Interviewer: The target is an oxidoreductase from an Anaerolineae bacterium.

Target sequence: MSETLYELAGGAAGMQRLASIFYRYVFNDPLMVPLFENPDDDHVGRMALFLGEYFGGPREHTKQRGGFYTAVAVHQPLSISDAQRDRWINYMMAACEEANLPQVVIDAFTPFIYSGAHAAQRNSRNGF

Starting binder: MLEEEIKKIFEIMKKGEIGKEDAEEIKKILEKLEEKEKKASKEEAKKALALLKFLPNHLKFYVEFFELSEEILELAEKILEKVEKKIQ

The two are predicted to dock like this:
């Protein structure tokens, strides 16, 4: 079968579920809460669009929010600690497990989970 | 066989920071993947297709964020195009 990773992960609904689980973990952790400056913002929806495009689905994140760099640059005004970075990684990995994502999707996503968290932290400390 | 090369790229990208040396290593792997694609059967190409469809988006993130050469993205897109033509 020639299904994309997006389709294998459950399409738009799968992305929404994964993002919802992730942000449930994050918003229950007082260490993580300060990183998300707009609690009224649709964090779940934004992440679902980003992940959908990342996995080969509709290019809605690029159309609505700009490219992948824009998603990472939003972290520039923050000061992300090593502990916060590691919790982001751990919560996203846990969300993948709770969402029951196929292993091929998890294997493809794992490099981004690690590298994206480190990249966001680096940008938060240095500005540019 | 094709998948094996793609997974090597994923292992490099698990690093927290990706620099010029990593991009050069990825480029070498992509060049090897391109050579293997030329010799790959239709069945081998089909097995790798899901990962090959994903690879350009994966690399685009890294090229844009880590300010790497677009060469690795262009090469990945070229390989995907060849695989898609082989399977059709």
């Amino acid at each position: 079968m020639s299904e994309t990773l997006y389709e294998l992960a459950g399409g738009a609904a799968g992305m929404q579920r994964l993002a919802s689980i992730f942000y449930r973990y994050v918003f229950n952790d007082p260490l993580m809460v300060p990183l998300f400056e707009n609690p009224d913002d649709d964090h779940v929806g934004r992440m679902a669009l980003f992940l959908g495009e990342y996995f080969g689905g509709p290019r809605e994140h690029t159309k609505q929010r700009g490219g992948f760099y824009t998603a990472v640059a939003v972290h520039q005004p923050l000061s992300i600690s090593d502990a916060q970075r590691d919790r982001w990684i751990n919560y996203m990995m846990a969300a993948c497990e709770e969402a029951n994502l196929p292993q091929v999707v998890i294997d493809a996503f794992t490099p981004f989970i690690y590298s994206g968290a480190h990249a966001a932290q680096r940008n938060s400390r240095n500005g540019f | 066989m094709l998948e094996e090369e793609i997974k090597k790229i994923f292992e490099i990208m698990k690093k927290g920071e990706i620099g010029k040396e990593d991009a050069e290593e990825i480029k070498k792997i992509l060049e090897k993947l391109e050579e293997k694609e030329k010799k790959a059967s239709k069945e081998e190409a089909k097995k790798a297709l899901a990962l090959l469809k994903f690879l350009p988006n994966h690399l685009k993130f890294y090229v844009e964020f880590f300010e790497l050469s677009e060469e690795i993205l262009e090469l990945a897109e070229k390989i995907l195009e060849k695989v898609e033509k082989k399977i059709q």

All structures and binding outcomes here are computed, and none has been tested by experiment.

The first round puts Lys47Arg/Asn57Arg/His58Tyr into the binder's third helix. What happens?

Designer: It is a poorer predicted binder, so the start remains the incumbent. Originally, Asn57 hydrogen-bonds to the backbone of target Glu53, His58 bonds to target Tyr54, and Lys47 has no steady partner. The variant cannot be placed reliably, so the cause is unclear.

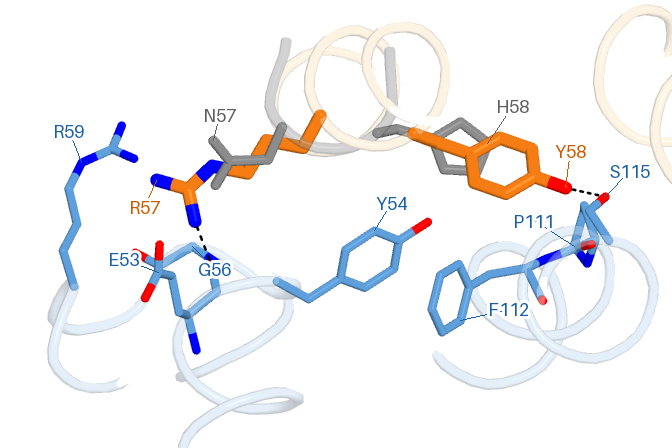
Asn57Arg/His58Tyr near target Glu53, Tyr54 and Pro111, with old side chains gray, new ones orange and target residues blue. Each close-up shows one of several predicted models, with close polar atoms joined by dashes; the description keeps to bonds found in a majority of the models.

Interviewer: What about Phe61Tyr/Tyr62Phe/Glu64Asn, where that helix runs into a loop?

Designer: The predicted binder is comparable, and the incumbent stays. Tyr61 trades target Val72 and Phe112 for Phe50 and Tyr54. Phe62, lacking a hydroxyl, loses hydrogen bonds to target Pro111 and Ser115 but rests against Phe112, while Asn64 meets target Phe68. Gains and losses may cancel.

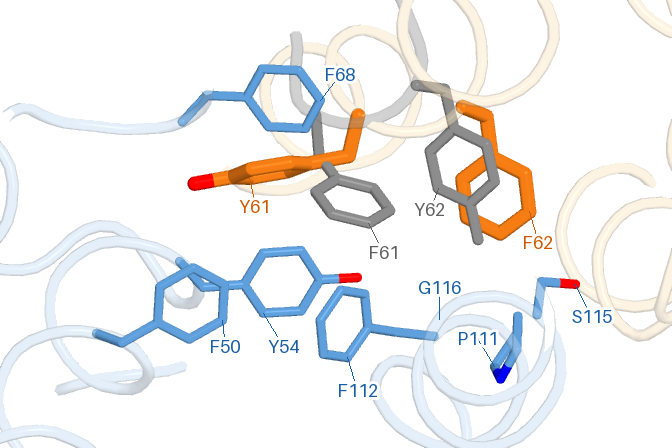
Phe61Tyr/Tyr62Phe with target Phe50, Tyr54, Phe112 and Ser115.

Interviewer: And Met13Leu/Glu67Asp, in the first and fourth helices?

Designer: Neither better nor poorer as a predicted binder, so it is set aside. Met13 has a backbone hydrogen bond to target Ser115, and Glu67 has no lasting contact. The variant's position is too uncertain to describe.

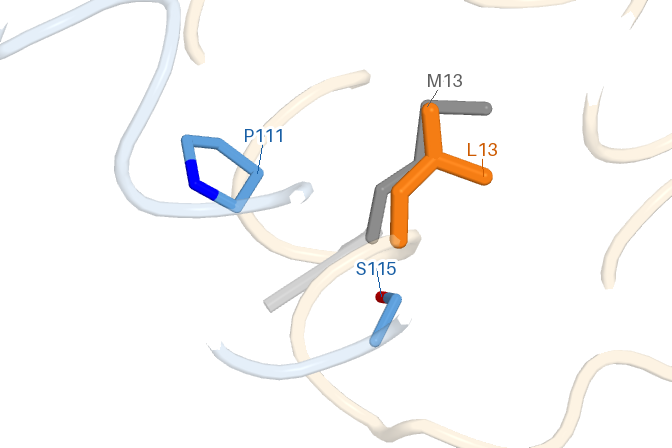
Met13Leu beside target Pro111 and Ser115.

Interviewer: How does Asn57Arg/Phe65Leu fare?

Designer: It is a similar predicted binder and is not kept. The longer Arg57 bonds to the target backbone at both Glu53 and Gly57, though near the like-charged Arg59. The smaller Leu65 loses target Tyr69 and Asn123, possibly offsetting any gain.

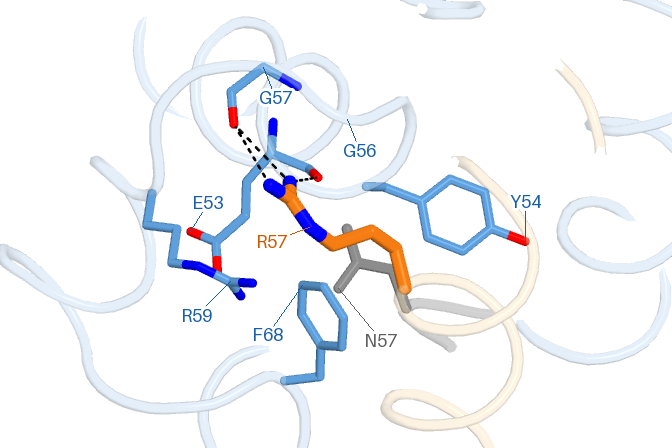
Asn57Arg with target Glu53, Gly57 and Arg59.

Interviewer: What does Leu51Ile/Phe61Tyr do in the third helix?

Designer: Predicted binding hardly moves, and the incumbent stands. Ile51 touches target Val104 just as leucine does. Tyr61 swaps target Phe68 and Val72 for Phe50 and Tyr54, suggesting that this aromatic patch accommodates either ring.

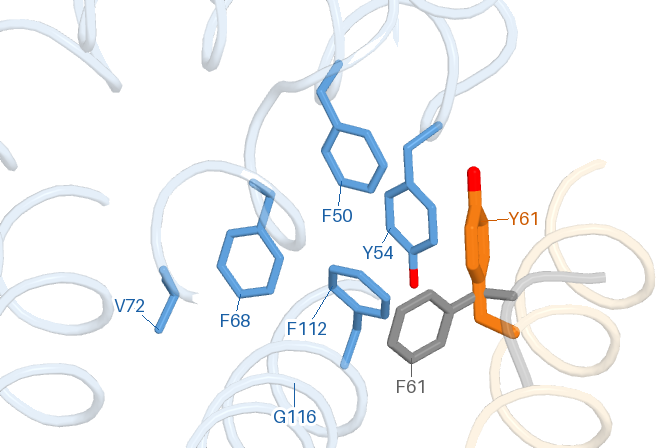
Phe61Tyr among target Phe50, Tyr54, Phe68 and Phe112.

Interviewer: And Leu49Ile/Phe54Leu/Phe65Trp?

Designer: This gives a comparable predicted binder, and nothing carries forward. In the incumbent, Leu49 meets target Ser2, Phe54 sits among target Leu5, Tyr54, Phe55 and Ala108, and Phe65 reaches target Tyr69 and Ala119. No dependable placement shows what their replacements do.

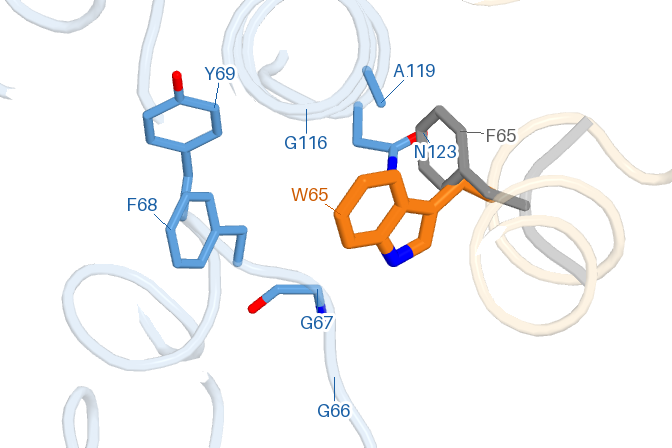
Phe65Trp near target Phe68, Tyr69 and Ala119.

Interviewer: What comes of Glu17Asp/Lys60Gln/Phe65Trp?

Designer: As a predicted binder it is level with the incumbent, which stays. Asp17, in a loop, forms a salt bridge with target Arg122, and Gln60 removes a positive charge beside target Arg59. Trp65 shifts onto target Phe68 and Gly116, leaving Tyr69, Val72 and Asn123. The charges look better matched, yet no net benefit appears.

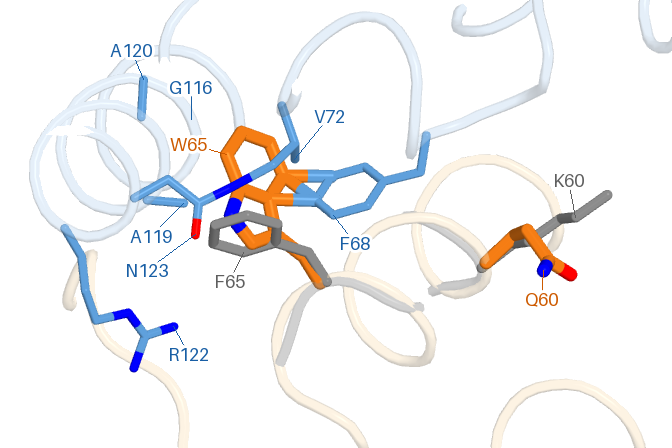
Lys60Gln/Phe65Trp with target Phe68, Gly116 and Ala119.

Interviewer: How about Lys14Arg/Glu64Arg?

Designer: An equivalent predicted binder results, so neither is retained. In the first helix, Arg14 keeps target Pro111 and adds Thr110. Arg64 finds no steady partner where glutamate only grazes the target, and binder Lys53 loses its bond to target Ser2.

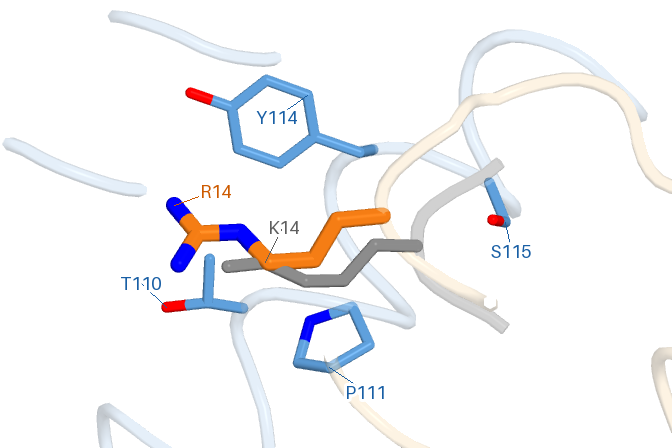
Lys14Arg beside target Thr110 and Pro111.

Interviewer: And Phe54Val/Tyr62Ile/Glu64Ser?

Designer: That is a far better predicted binder and becomes the incumbent. Val54 keeps target Leu5 and Tyr54 but gives up Phe55 and Ala108. Ile62 loses tyrosine's hydrogen bonds, and Ser64 has no stable contact. Meanwhile, binder Met13 gains target Pro111, and binder Glu17 gains target His118. Smaller side chains may let the helices settle more comfortably, but no single substitution can take the credit.

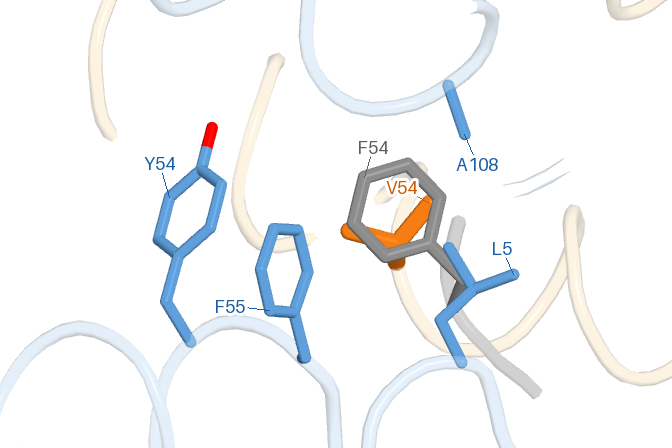
Phe54Val with target Leu5, Tyr54, Phe55 and Ala108.

Interviewer: From there, what does Gly16Val/Asn57Arg/Lys60Glu give?

Designer: A far poorer predicted binder, which is dropped. In the incumbent, loop residue Gly16 skims target Tyr114, Ser115 and His118, Asn57 bonds to the backbone of target Tyr54, and Lys60 is unengaged. Valine might crowd or strain the loop, but without a trustworthy placement that is conjecture.

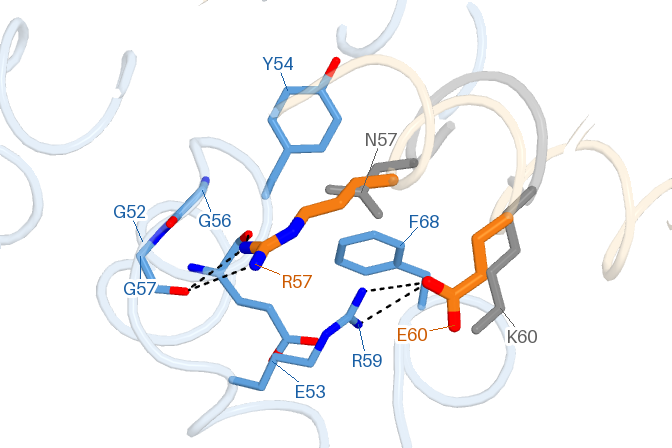
Asn57Arg/Lys60Glu near target Glu53, Tyr54 and Arg59.

Interviewer: What about Asn57Arg/His58Tyr?

Designer: The pair makes a better predicted binder and is kept. Arg57 bonds to the backbone of target Glu53 and Gly57 and lies along Tyr54, Gly56 and Arg59. Tyr58 retains the bond to target Ala108's backbone, loses the one to Tyr54, and exchanges Pro111 for Phe112. Both substitutions feature in the unsuccessful first round, so their value seems to depend on the surrounding sequence.

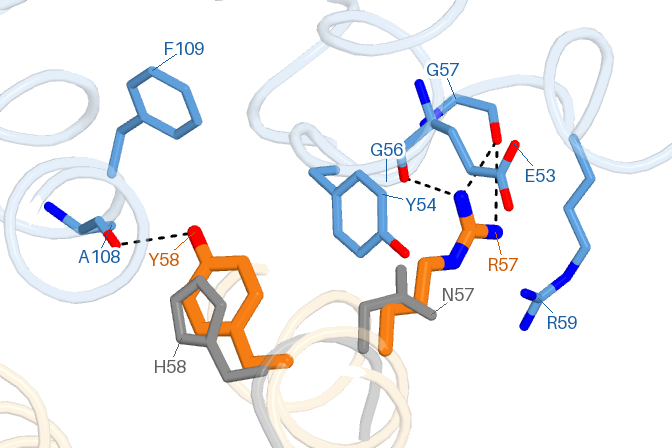
Asn57Arg/His58Tyr with target Glu53, Tyr54, Gly57 and Ala108.

Interviewer: And Val54Phe/Arg57Asn/Glu81Lys?

Designer: The predicted binder is much poorer, so the incumbent holds. Asn57 loses the bond to target Gly57. Phe54 reaches target Ala108, while binder Tyr58 moves its hydrogen bonding from that residue to target Pro111 and Ser115, perhaps displaced by the bulky ring. Position 81, in the fourth helix, has no steady contact either way.

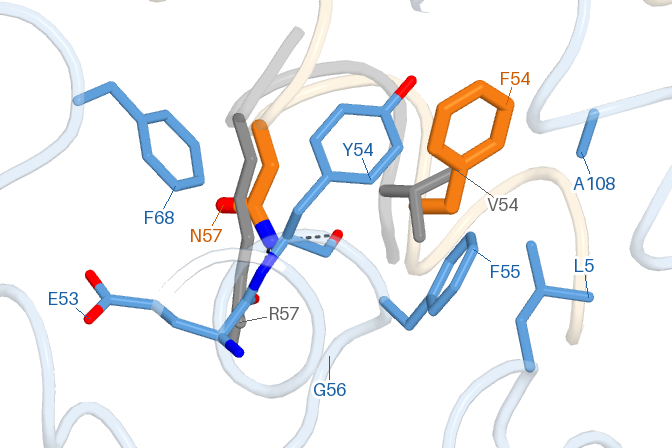
Val54Phe/Arg57Asn with target Leu5, Glu53, Tyr54 and Ala108.

Interviewer: How does Lys14Arg/Arg57Asn compare?

Designer: It is a far poorer predicted binder and is discarded. Either side chain at 14 touches target Pro111. Asn57 bonds to target Arg59 but lacks arginine's bonds to the target backbone. Since Lys14Arg belongs to an earlier neutral pair, losing Arg57 is the likelier cause.

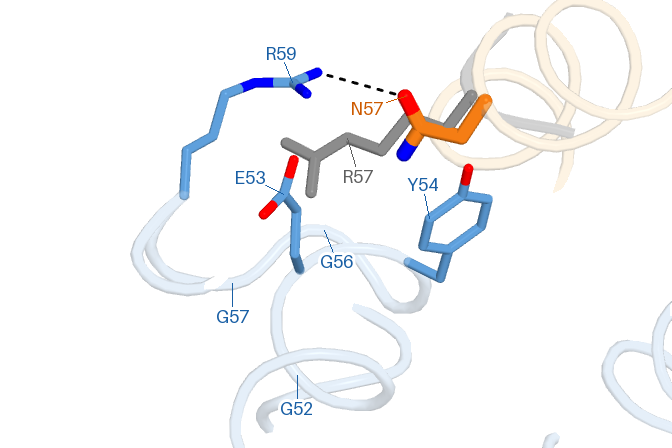
Arg57Asn beside target Glu53, Tyr54, Gly57 and Arg59.

Interviewer: What happens with Gly16His/Phe65Tyr, both in loops?

Designer: They yield a much poorer predicted binder and are not kept. The incumbent's Phe65 lies against target Tyr69, Ala119 and Asn123, but the variant has no reliable orientation. This is another setback involving Gly16, which hints at limited room there without isolating it.

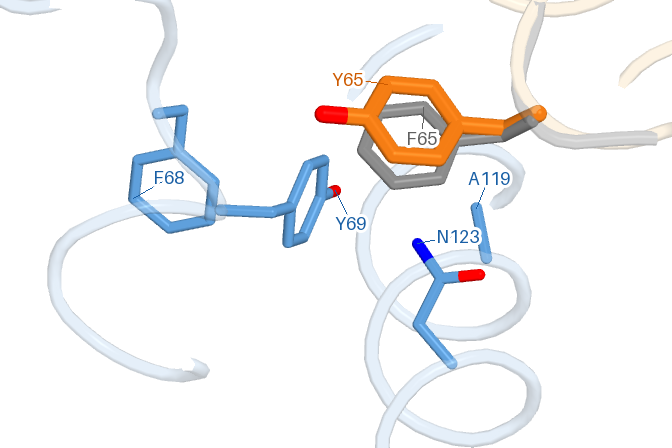
Phe65Tyr near target Tyr69, Ala119 and Asn123.

Interviewer: And Lys15Glu/Leu51Ile?

Designer: A poorer predicted binder, leaving the incumbent in place. Position 15, in the first helix, only brushes target His118 before and after, and Ile51 loses a faint contact with target Ala108. These small changes do not explain the decline.

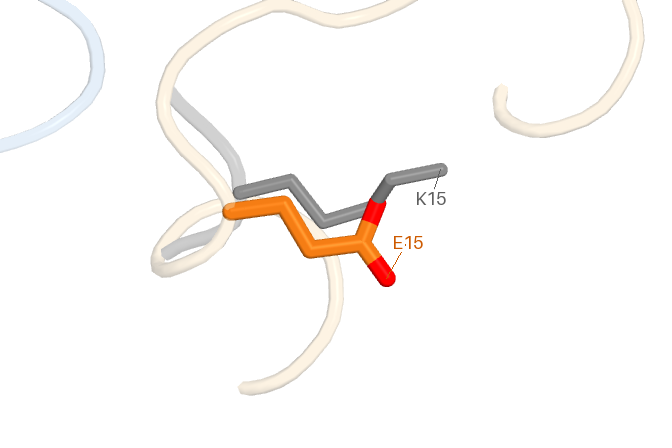
Lys15Glu, with no target residue near enough to draw.

Interviewer: What about Lys15Glu/Arg57Glu?

Designer: This predicted binder is far poorer and is rejected. Its placement is uncertain, but glutamate cannot donate the hydrogen bonds that Arg57 offers the backbone of target Glu53 and Gly57. That plausibly matters, although Lys15Glu may contribute too.

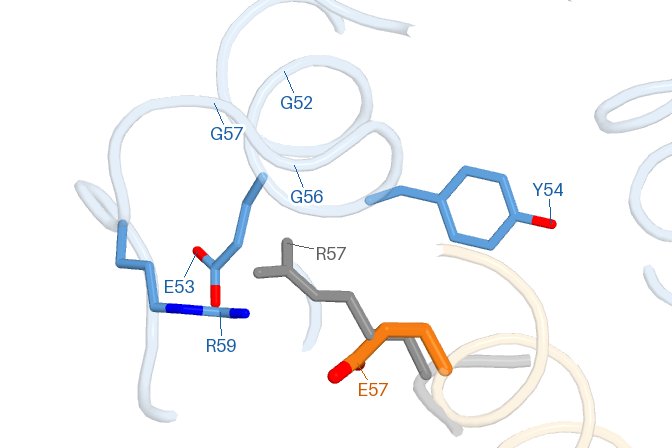
Arg57Glu with target Glu53, Gly57 and Arg59.

Interviewer: How does Lys47Arg/Phe66Pro turn out?

Designer: It becomes the incumbent as a better predicted binder. Position 47 still has no steady partner. Pro66, in the fourth helix, gives up phenylalanine's contacts with target His118, Ala119 and Arg122, and binder Phe65 loses its packing too. However, Ile62 now settles against target Phe112 and Ser115, and its backbone bonds to target Arg122. Proline may reshape the neighboring loop, though its effect is not isolated.

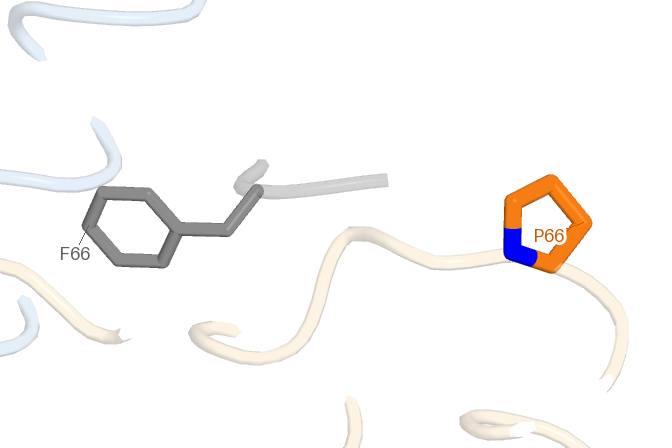
Phe66Pro, with the old binder overlaid on the new pose and no target residue near enough to draw.

Interviewer: And Glu17Ala/Leu49Tyr/Lys60Glu?

Designer: Together they give a better predicted binder, and all carry forward. Ala17 rests on target His118, which glutamate only grazes. Tyr49 extends from target Ser2 to Glu3. Glu60 forms a salt bridge with target Arg59 where lysine has no steady contact, possibly easing repulsion between that arginine and binder Arg57. Any of these could contribute.

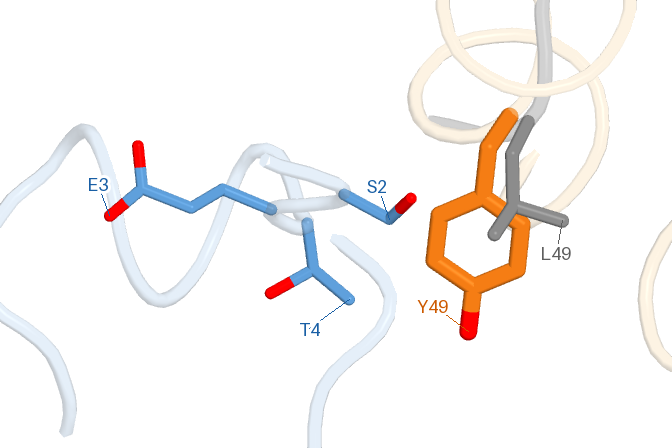
Leu49Tyr beside target Ser2, Glu3 and Thr4.

Interviewer: Which design is best overall?

Designer: The current incumbent, a far better predicted binder than the start, with a confidently modeled interface. It carries Glu17Ala/Lys47Arg/Leu49Tyr/Phe54Val/Asn57Arg/His58Tyr/Lys60Glu/Tyr62Ile/Glu64Ser/Phe66Pro.

Final sequence: MLEEEIKKIFEIMKKGAIGKEDAEEIKKILEKLEEKEKKASKEEAKRAYALLKVLPRYLEFIVSFPELSEEILELAEKILEKVEKKIQ

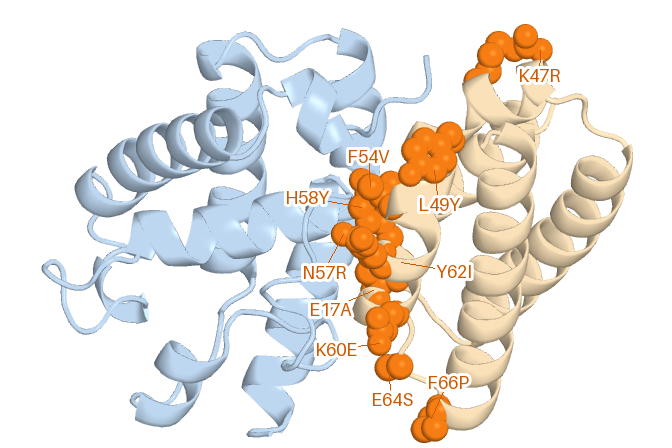
The final complex, with the target pale blue, the binder pale orange and side chains that differ from the start as orange spheres.

Interviewer: What does this target want from a binder?

Designer: The predictions favor an interface built around the binder's third helix. Compact hydrophobic side chains suit position 54, against target Leu5 and Phe55, and position 62, against target Phe112 and Ala119. Aromatic rings at 58 and 61 meet target Tyr54 and Phe112. Arginine at 57 reaches the target backbone, with glutamate at 60 pairing with target Arg59. From the first helix, Phe10, Met13 and Lys14 cover target Pro111, while Ala17 and Tyr49 line the edges.

With that arrangement in place, the predictions disfavor asparagine or glutamate at 57. More tentatively, because these substitutions only appear alongside others, they argue against restoring a large ring at 54, enlarging Gly16 or making position 15 acidic.